The target was a membrane-anchored ubiquitin-fold protein from Streptophytina, possibly a single domain of it, and the binder was an antibody Fv.

Target sequence: MASEDLIQVKFRLADGSDIGPSKYSPTTTVGSLKEMMLSQWPQENGPKTINDLKLINAGKILENDKTLAESRSPVSEVPGGIITMLAVVRPPMPDKNNEKLQDGSPKQTSCPCMIL

Starting design: VH: EVQLQQSGPELVQPGASVKISCKTSGYTNTRYEVHWVKQSHGKSLEWIGGIYTSNGKTSYKQSFKDKATLTVDKSSSTAYMELNSLTSEDSAVYYCATDYSVYWGQGTLVTVSA VL: DILLTQSPAILSVSPGERVSFSCRASQSIEAELHWFQQRINGSPRLLIEYVSNPESGIPSRFSGSGSGTDFTLTINSVESEDIADYYCQQFMFSKATFGSGTKLEIK

Predicted complex (target, then binder):
């Protein structure tokens, strides 16, 4: 990486409050960010595992094994600025179809309401 | 699989109250938010408010603060919305939804007789 | 409160045509914009979350784009099963707002 180019990131929660901003190495993975956020979650309804947490940047849901460098968007970045990511608590079932491999079918909406 | 099952249709008189239930099943996590949405006949969706199931903390659209009361029974995984002082303008289908509106109940029709 | 303005109120298109739905926010909402489909007598169905992320099982003909205050849902080849009302929704500061909706008709 370019020497000393830390990325300033803050995480916007659903109630409009923020975690951070803090500086991170561009090689920091999304998964490790989520682990840090689990331990520091400021609200009672916090995530229990990293699978309970989604991070969103510039309209993209970030993948756990990607780095910050791989996950940032040139369009959303301002030189010297703070990247704001949304941090959303989502129960694991079935948010990104973690159960999709089980049957390979489309998302199962169990609502008895009509699909016309 | 996650299911939200709402109580059945209600026919009520003006001035009465009604309490609608929304039971969540298939969820192992007890830490989620339930939202309530109004849809009058032929009209758009209108958010009413939300409640965190773990601590009962609520948020309301300003126009519903005096109309709706949201509660939750953690032991039965059931959220409730009570509508008071009903008028014909309260006649609508009411939905519960969870996980940022990923899962929706089937809707509860409330009809306030003229 | 944040207002979401959807236009047009009605889209009338032929099968196979490309159609776009517009949603404009009264102030910047970053990426907290979602799209829903509601068929007659049905509950709303989440199509696209966070501007451009389809839900699992949503046909690939649906896509979302936009930023800031201007957002678009696109169906690149309309099918008869797409006859429905379409709503945008935002979720900021623990409050939600729905747009007024756009009705899709097939000629």
């Amino acid at each position: 990486m370019a020497s000393e180019d830390l990325i300033q990131v803050k995480f916007r929660l659903a109630d409009g409050s923020d975690i951070g901003p803090s500086k991170y190495s561009p090689t920091t993975t999304v998964g490790s960010l989520k682990e840090m956020m689990l331990s520091q979650w400021p609200q009672e309804n916090g995530p229990k595992t990293i699978n309970d947490l989604k991070l969103i940047n510039a309209g993209k849901i970030l993948e756990n094994d990607k780095t910050l460098a791989e996950s940032r968007s040139p369009v959303s970045e301002v030189p010297g600025g703070i990247i704001t990511m949304l941090a959303v608590v989502r129960p694991p079932m079935p948010d990104k179809n973690n159960e999709k491999l089980q049957d390979g079918s489309p998302k199962q909406t169990s609502c008895p309401c009509m699909i016309l | 699989e996650v299911q939200l099952q709402q109580s059945g249709p209600e026919l009520v008189q003006p001035g009465a109250s009604v309490k609608i239930s929304c039971k969540t099943s298939g969820y192992t996590n007890t830490r989620y938010e339930v939202h309530w949405v109004k849809q009058s006949h032929g009209k758009s969706l209108e958010w009413i408010g939300g409640i965190y199931t773990s601590n009962g903390k609520t948020s309301y659209k300003q126009s519903f603060k005096d109309k709706a009361t949201l509660t939750v029974d953690k032991s039965s995984s059931t959220a409730y919305m009570e509508l008071n002082s009903l008028t014909s303008e309260d006649s609508a289908v009411y939905y519960c939804a969870t996980d940022y509106s990923v899962y929706w109940g089937q809707g509860t029709l409330v009809t306030v007789s003229a | 409160d944040i207002l979401l303005t959807q236009s047009p109120a009605i889209l009338s298109v032929s099968p196979g045509e490309r159609v776009s739905f517009s949603c404009r926010a009264s102030q910047s909402i970053e990426a907290e914009l979602h799209w829903f489909q509601q068929r007659i007598n049905g509950s709303p169905r989440l199509l696209i979350e966070y501007v451009s992320n389809p839900e699992s099982g949503i046909p690939s003909r649906f896509s979302g784009s936009g930023s800031g205050t201007d957002f678009t849902l696109t169906i690149n080849s309309v099918e008869s099963e797409d006859i429905a009302d379409y709503y945008c929704q935002q979720f900021m500061f623990s409050k939600a707002t729905f747009g007024s909706g756009t009705k899709l008709e097939i000629k």

The site combined a strand surface, bearing hydrophobic I56, L86 and V88 and basic R12 and K54, with the segments A14–G16, A58–I61 and R90–D95. Numbering is sequential along each chain; binder residues are marked heavy or light, and unmarked residues are the target's. All structures and outcomes were computed, with no binding experiment behind them. Each trial edited the template, the best design up to that point.

## Trial 1

Heavy R31→N removed a positive charge near K48, heavy Y52→E replaced a residue without steady contact, and light N53→D altered one that hydrogen-bonded to the G59 backbone and lay against I61. Predicted affinity fell. The variant could not be placed reliably, leaving the cause unresolved.

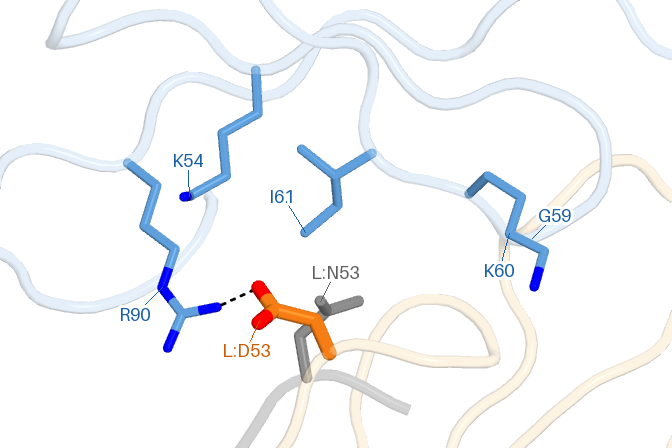
Light N53→D near G59, K60 and I61, with the old side chain gray, the new one orange and target residues blue. The close-ups each come from a single predicted structure, whose polar contacts are dashed; the discussion ignores those that don't recur across predictions.

## Trial 2

Light E49→N removed a framework carboxylate that paired with K54 and R90 and contacted I61; light S94→T changed a residue grazing A14 and D15. In silico, affinity stayed about the same. Light N49 only brushed I61, light T94 made no steady contact, and light E32 left L86. The salt bridges appeared dispensable in this shifted pose.

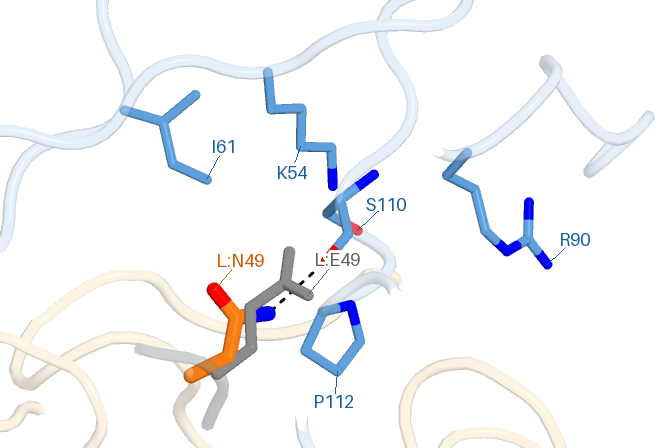
Light E49→N beside K54, I61 and R90.

## Trial 3

Heavy D99→E lengthened an acid that skimmed R90 and P91, and light F93→Y added a hydroxyl to a ring resting on G16. The modelled interface became neither stronger nor weaker. Heavy E99 lost steady contact and heavy R31 reached N45. Light Y93 stayed on G16, suggesting either ring suited that spot.

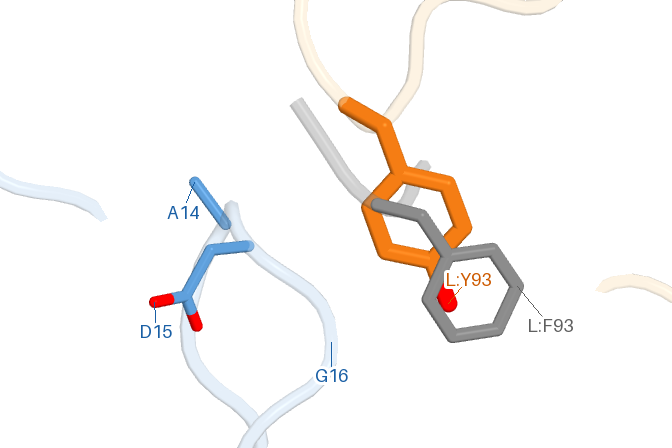
Light F93→Y beside A14, D15 and G16.

## Trial 4

Heavy Y100→G removed a ring lying against R90, while light F93→Y again changed the ring on G16. For predicted binding, the pair was inconsequential. Heavy G100 had no steady partner, but light Y93 contacted D15 and G16 and formed a backbone hydrogen bond with A14, perhaps offsetting the loss.

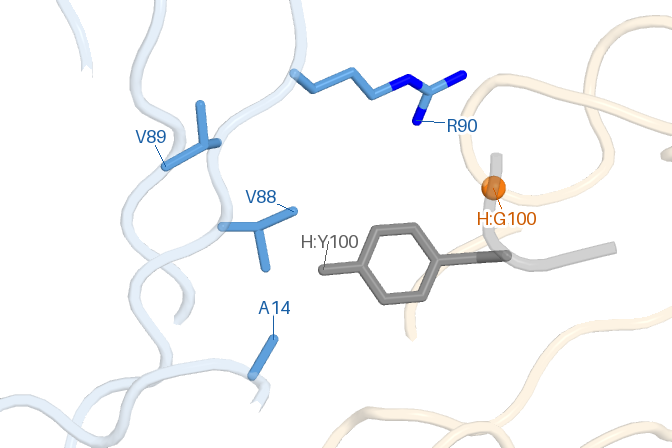
Heavy Y100→G near V88, V89 and R90.

## Trial 5

Heavy V102→R put a positive charge where valine had grazed R90, and light Y50→L replaced the ring covering I56 and V88. The variant was predicted to bind worse than the template. No dependable pose emerged. Repulsion from R90 or poorer coverage of the hydrophobic patch could each have been responsible.

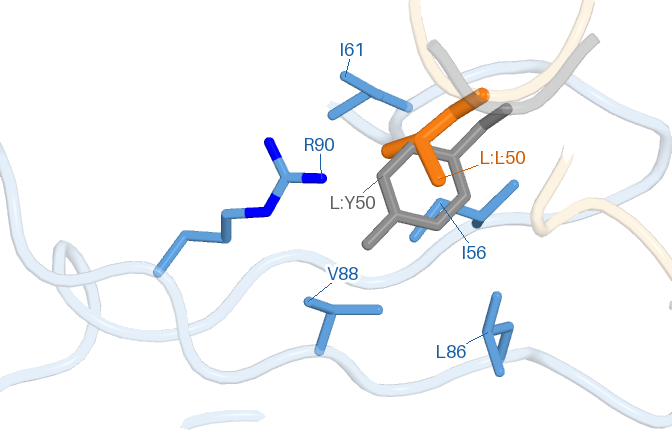
Light Y50→L near I56, L86 and V88.

## Trial 6

Heavy R31→H changed the arginine near K48, and heavy D99→L replaced the acid at the edge of R90 and P91. Predicted affinity held level. Heavy H31 met N45 and heavy L99 settled against P91, a reasonable nonpolar pairing that brought no evident net benefit.

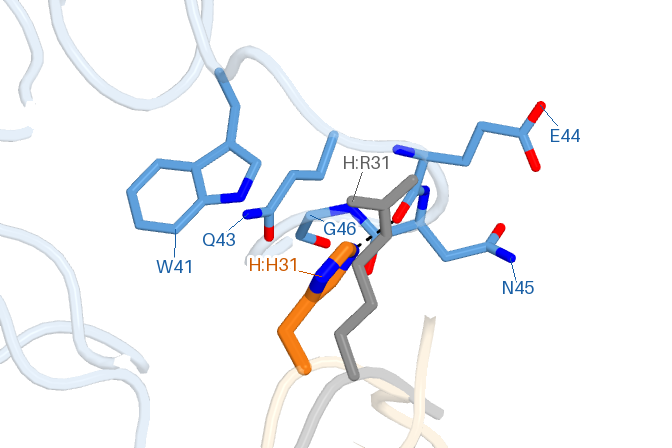
Heavy R31→H near E44, N45 and G46, with the old binder laid onto the new pose.

## Trial 7

Light A31→S added a hydroxyl to a residue lightly touching I56, G59 and L86; light S94→F enlarged one bordering A14 and D15. In silico, the pair raised affinity, and it entered the template. Light S31 hydrogen-bonded to the G59 backbone and light V51 closed against the same glycine, while light F94 only brushed A14. Glycine leaves its backbone accessible to small polar groups, which offered a plausible explanation, although neither edit was tested alone.

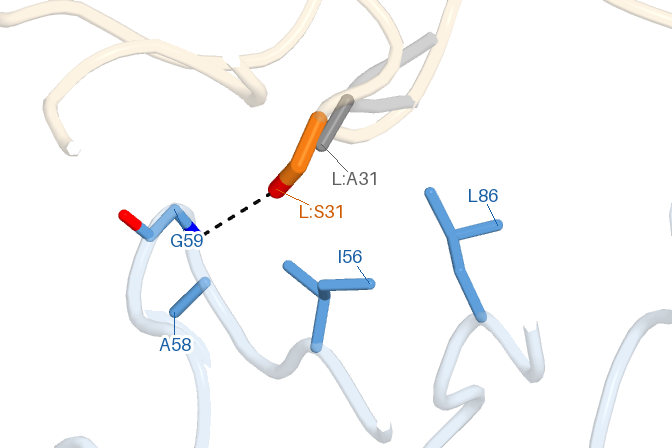
Light A31→S beside I56, G59 and L86.

## Trial 8

Light S56→A changed a residue without steady contact, and light F93→N replaced a ring on G16 whose backbone now bonded to A14. The computed interface remained about as strong. Light N93 left G16 but kept the backbone bond, which needs no particular side chain. Heavy V2 reached M93, possibly compensating.

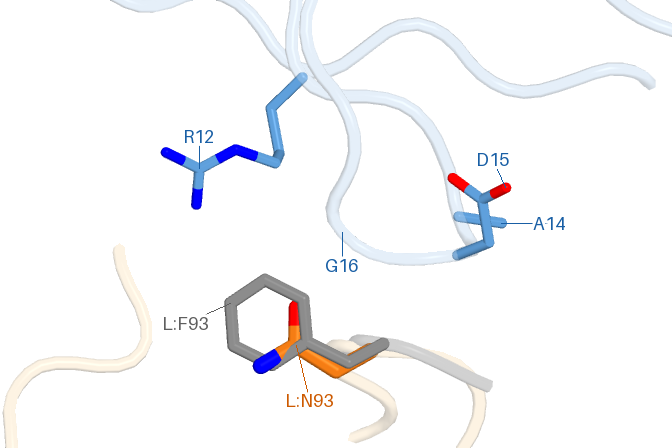
Light F93→N near R12, A14, D15 and G16.

## Trial 9

Heavy Y103→E replaced a ring with no steady partner, and light S31→H replaced the serine bonded to G59. For predicted binding, this was very harmful. The model found no trustworthy pose. Histidine may have been too bulky where alanine and serine had fitted, though the new heavy-chain charge could also have mattered.

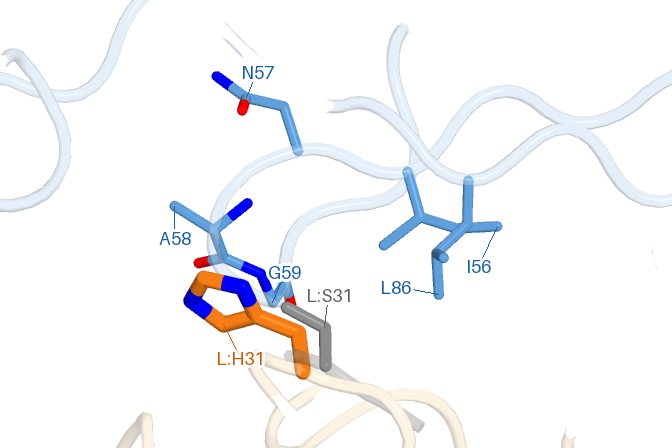
Light S31→H near A58, G59 and L86, with the variant laid onto the earlier design's pose.

## Trial 10

Heavy N29→F and heavy V102→Y introduced rings at two positions then lacking steady target contact. The variant was a better predicted binder and became the template. Heavy F29 still had no partner, and heavy Y102 only grazed R90 and M114. However, heavy R31 gained a salt bridge with D52 and contact with P91, and heavy Y32 bonded to the P91 backbone. The benefit therefore seemed indirect, perhaps through repositioning of CDR-H1.

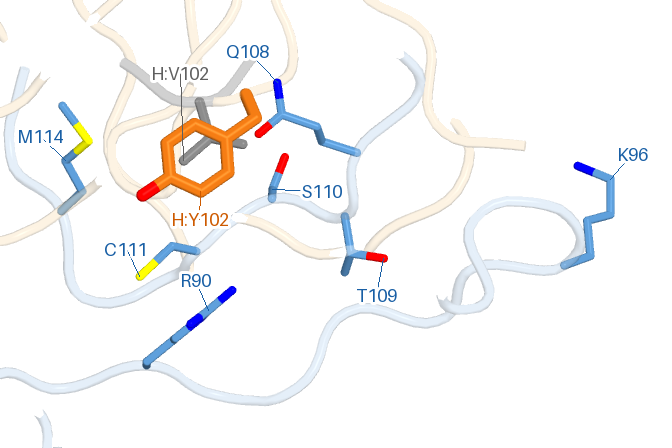
Heavy V102→Y near R90, K96 and M114.

## Trial 11

Heavy Y102→V reverted the ring bordering R90 and M114, and light F91→N replaced one against I115 and L116. Predicted affinity was essentially unchanged. Heavy V102 skimmed R90 and light N91 retained I115. The new CDR-H1 contacts disappeared, but heavy D99 paired with K107, heavy W47 met L116 and light F94 met C113, apparently an even exchange.

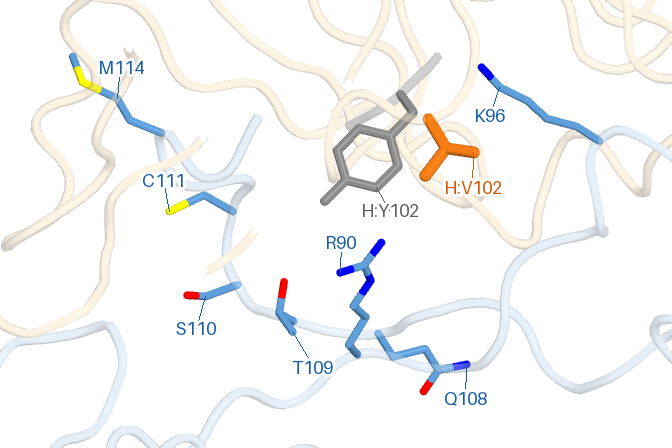
Heavy Y102→V near R90, K96 and M114.

## Trial 12

Light S52→T added a methyl group to a serine bonded to the G59 backbone, and light F94→L replaced the ring grazing A14. In silico, affinity dropped sharply. Both positions kept those contacts, although light V51 left G59. Crowding at that loop was possible, but the contacts hardly explained so large a loss.

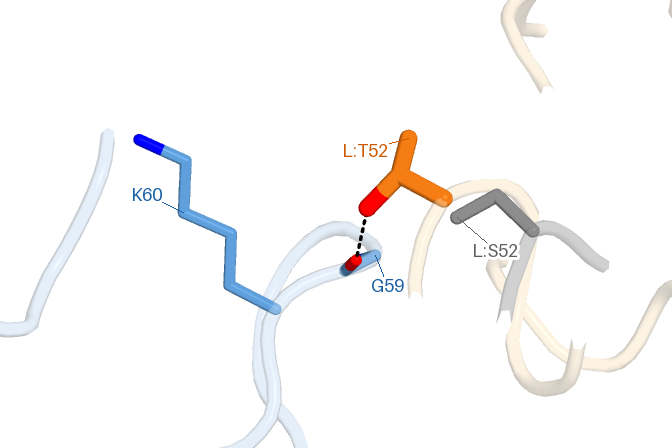
Light S52→T beside G59 and K60.

## Trial 13

Heavy E33→L replaced an acid without steady contact, alongside light F94→L at the margin of A14. The modelled interface became much weaker. Neither leucine held the target, and heavy Y27, R31 and Y32 lost contacts with P91 or M93. Two large losses now shared light F94→L, suggesting, without proving, that this ring supported the pose.

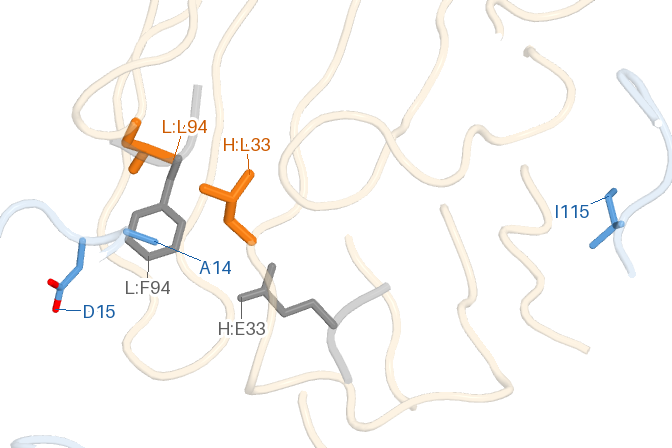
Light F94→L and heavy E33→L, with A14, D15 and I115.

## Trial 14

Heavy Y102→V again removed the ring near R90 and M114, while light S52→A removed the hydroxyl from a residue bonded to G59. The pair made little difference to predicted binding. Heavy V102 brushed R90 and K96, light A52 merely skimmed G59, and light E32 and Y50 left L86. Neither the ring nor that hydrogen bond appeared essential.

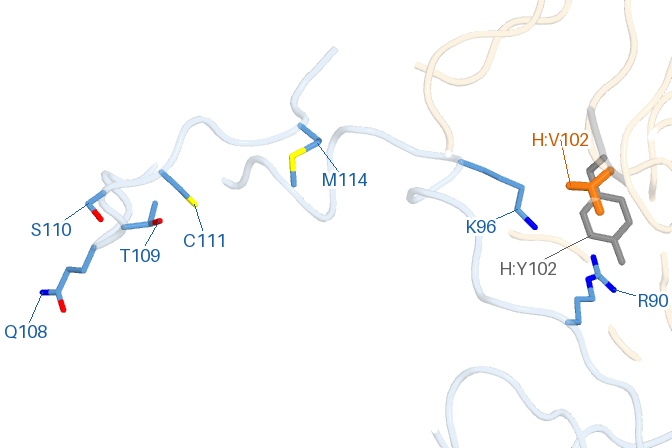
Heavy Y102→V, shown with R90, K96 and M114.

## Trial 15

Heavy Y32→T replaced a tyrosine that bonded to the backbone of P91, P92 and M93 and lay against P91 and M93. Light F91→L changed the ring on I115 and L116. The variant was predicted to bind about as well as the template. Neither new residue made steady contact in the shifted pose, so the contacts did not explain this tolerance.

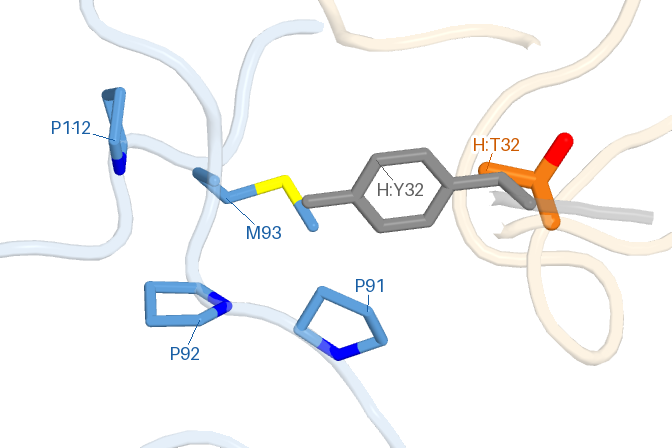
Heavy Y32→T near P91, P92 and M93.

## Trial 16

Heavy Y100→G and light F93→Y were tried on the current template, where the old rings lay against R90 and against D15 and G16, respectively. Predicted affinity rose, and both edits were carried forward. Heavy G100 just reached R90 and light Y93 rested on G16. Glycine may have let the loop settle differently; since this pair was neutral in trial 4, its value apparently depended on the intervening edits.

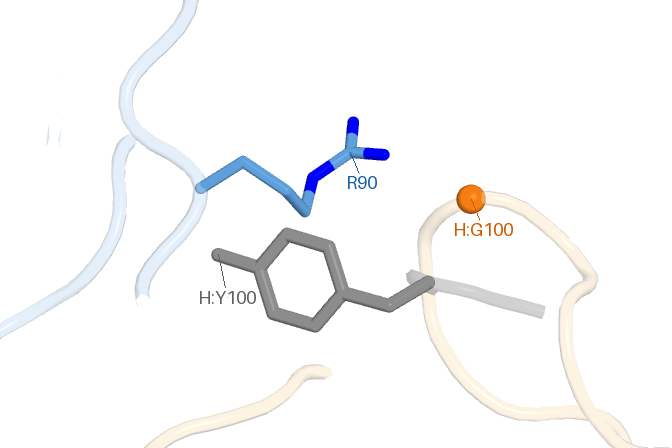
Heavy Y100→G beside R90, with the old binder laid onto the new pose.

## Trial 17

Heavy E33→D shortened an acid bonded to the I115 backbone, light E32→Y replaced an acid against L86, and light F91→D replaced a ring on L116. In silico, the combination raised affinity, and it was retained. Heavy D33 had no steady contact, light Y32 lay against L86, and light D91 approached R90. Light N53 gained K60, while light Y50 left I61 and L86. A ring plausibly suited the leucine, and an acid the nearby arginine, but their contributions were not separated.

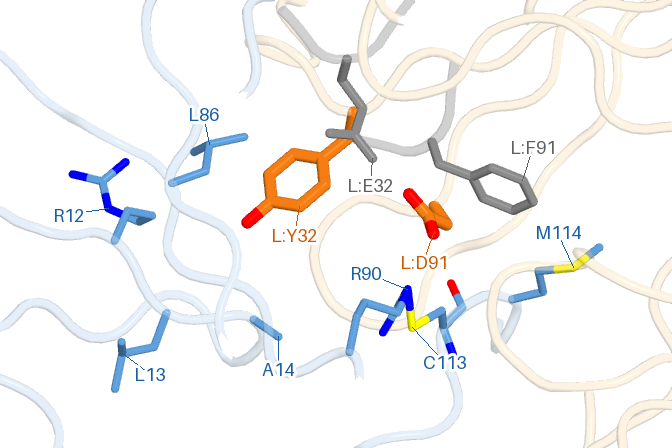
Light E32→Y and light F91→D near R12, L86 and R90.

## What the target favored

The last variant was the best overall, with a confidently modelled interface and far better predicted binding than the start. It carried heavy N29→F, E33→D, Y100→G and V102→Y, and light A31→S, E32→Y, F91→D, F93→Y and S94→F.

Final design: VH: EVQLQQSGPELVQPGASVKISCKTSGYTFTRYDVHWVKQSHGKSLEWIGGIYTSNGKTSYKQSFKDKATLTVDKSSSTAYMELNSLTSEDSAVYYCATDGSYYWGQGTLVTVSA VL: DILLTQSPAILSVSPGERVSFSCRASQSIESYLHWFQQRINGSPRLLIEYVSNPESGIPSRFSGSGSGTDFTLTINSVESEDIADYYCQQDMYFKATFGSGTKLEIK

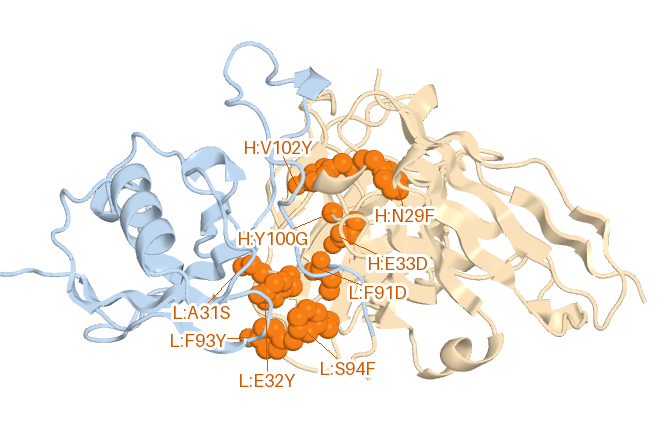
The whole final complex, with the target pale blue, the binder pale orange and side chains differing from the start as orange spheres.

The predictions favored aromatic cover for the strand surface, with light Y50 on I56 and V88 and light Y32 on L86. Around G59 they favored compact residues: light S31, S52 and N53 bonded to the backbone, and light V51 supplied nonpolar contact. Light Y93 and F94 covered D15, with light Y93 also reaching R12 and G16. Heavy V2, Y27, Y32 and Y103 gathered around M93, and heavy Y102 engaged K54 and R90. Complementary charges joined light E30 to R12, light E49 to K54 and heavy R31 to D52, although several individual contacts, including salt bridges, could be traded without predicted loss.

Because edits were always combined, the cautions remain tentative. The predictions favored keeping the rings at light 50 and 94, and avoiding bulk at light 31, an acid at light 53 and a positive charge at heavy 102 near the target's R90.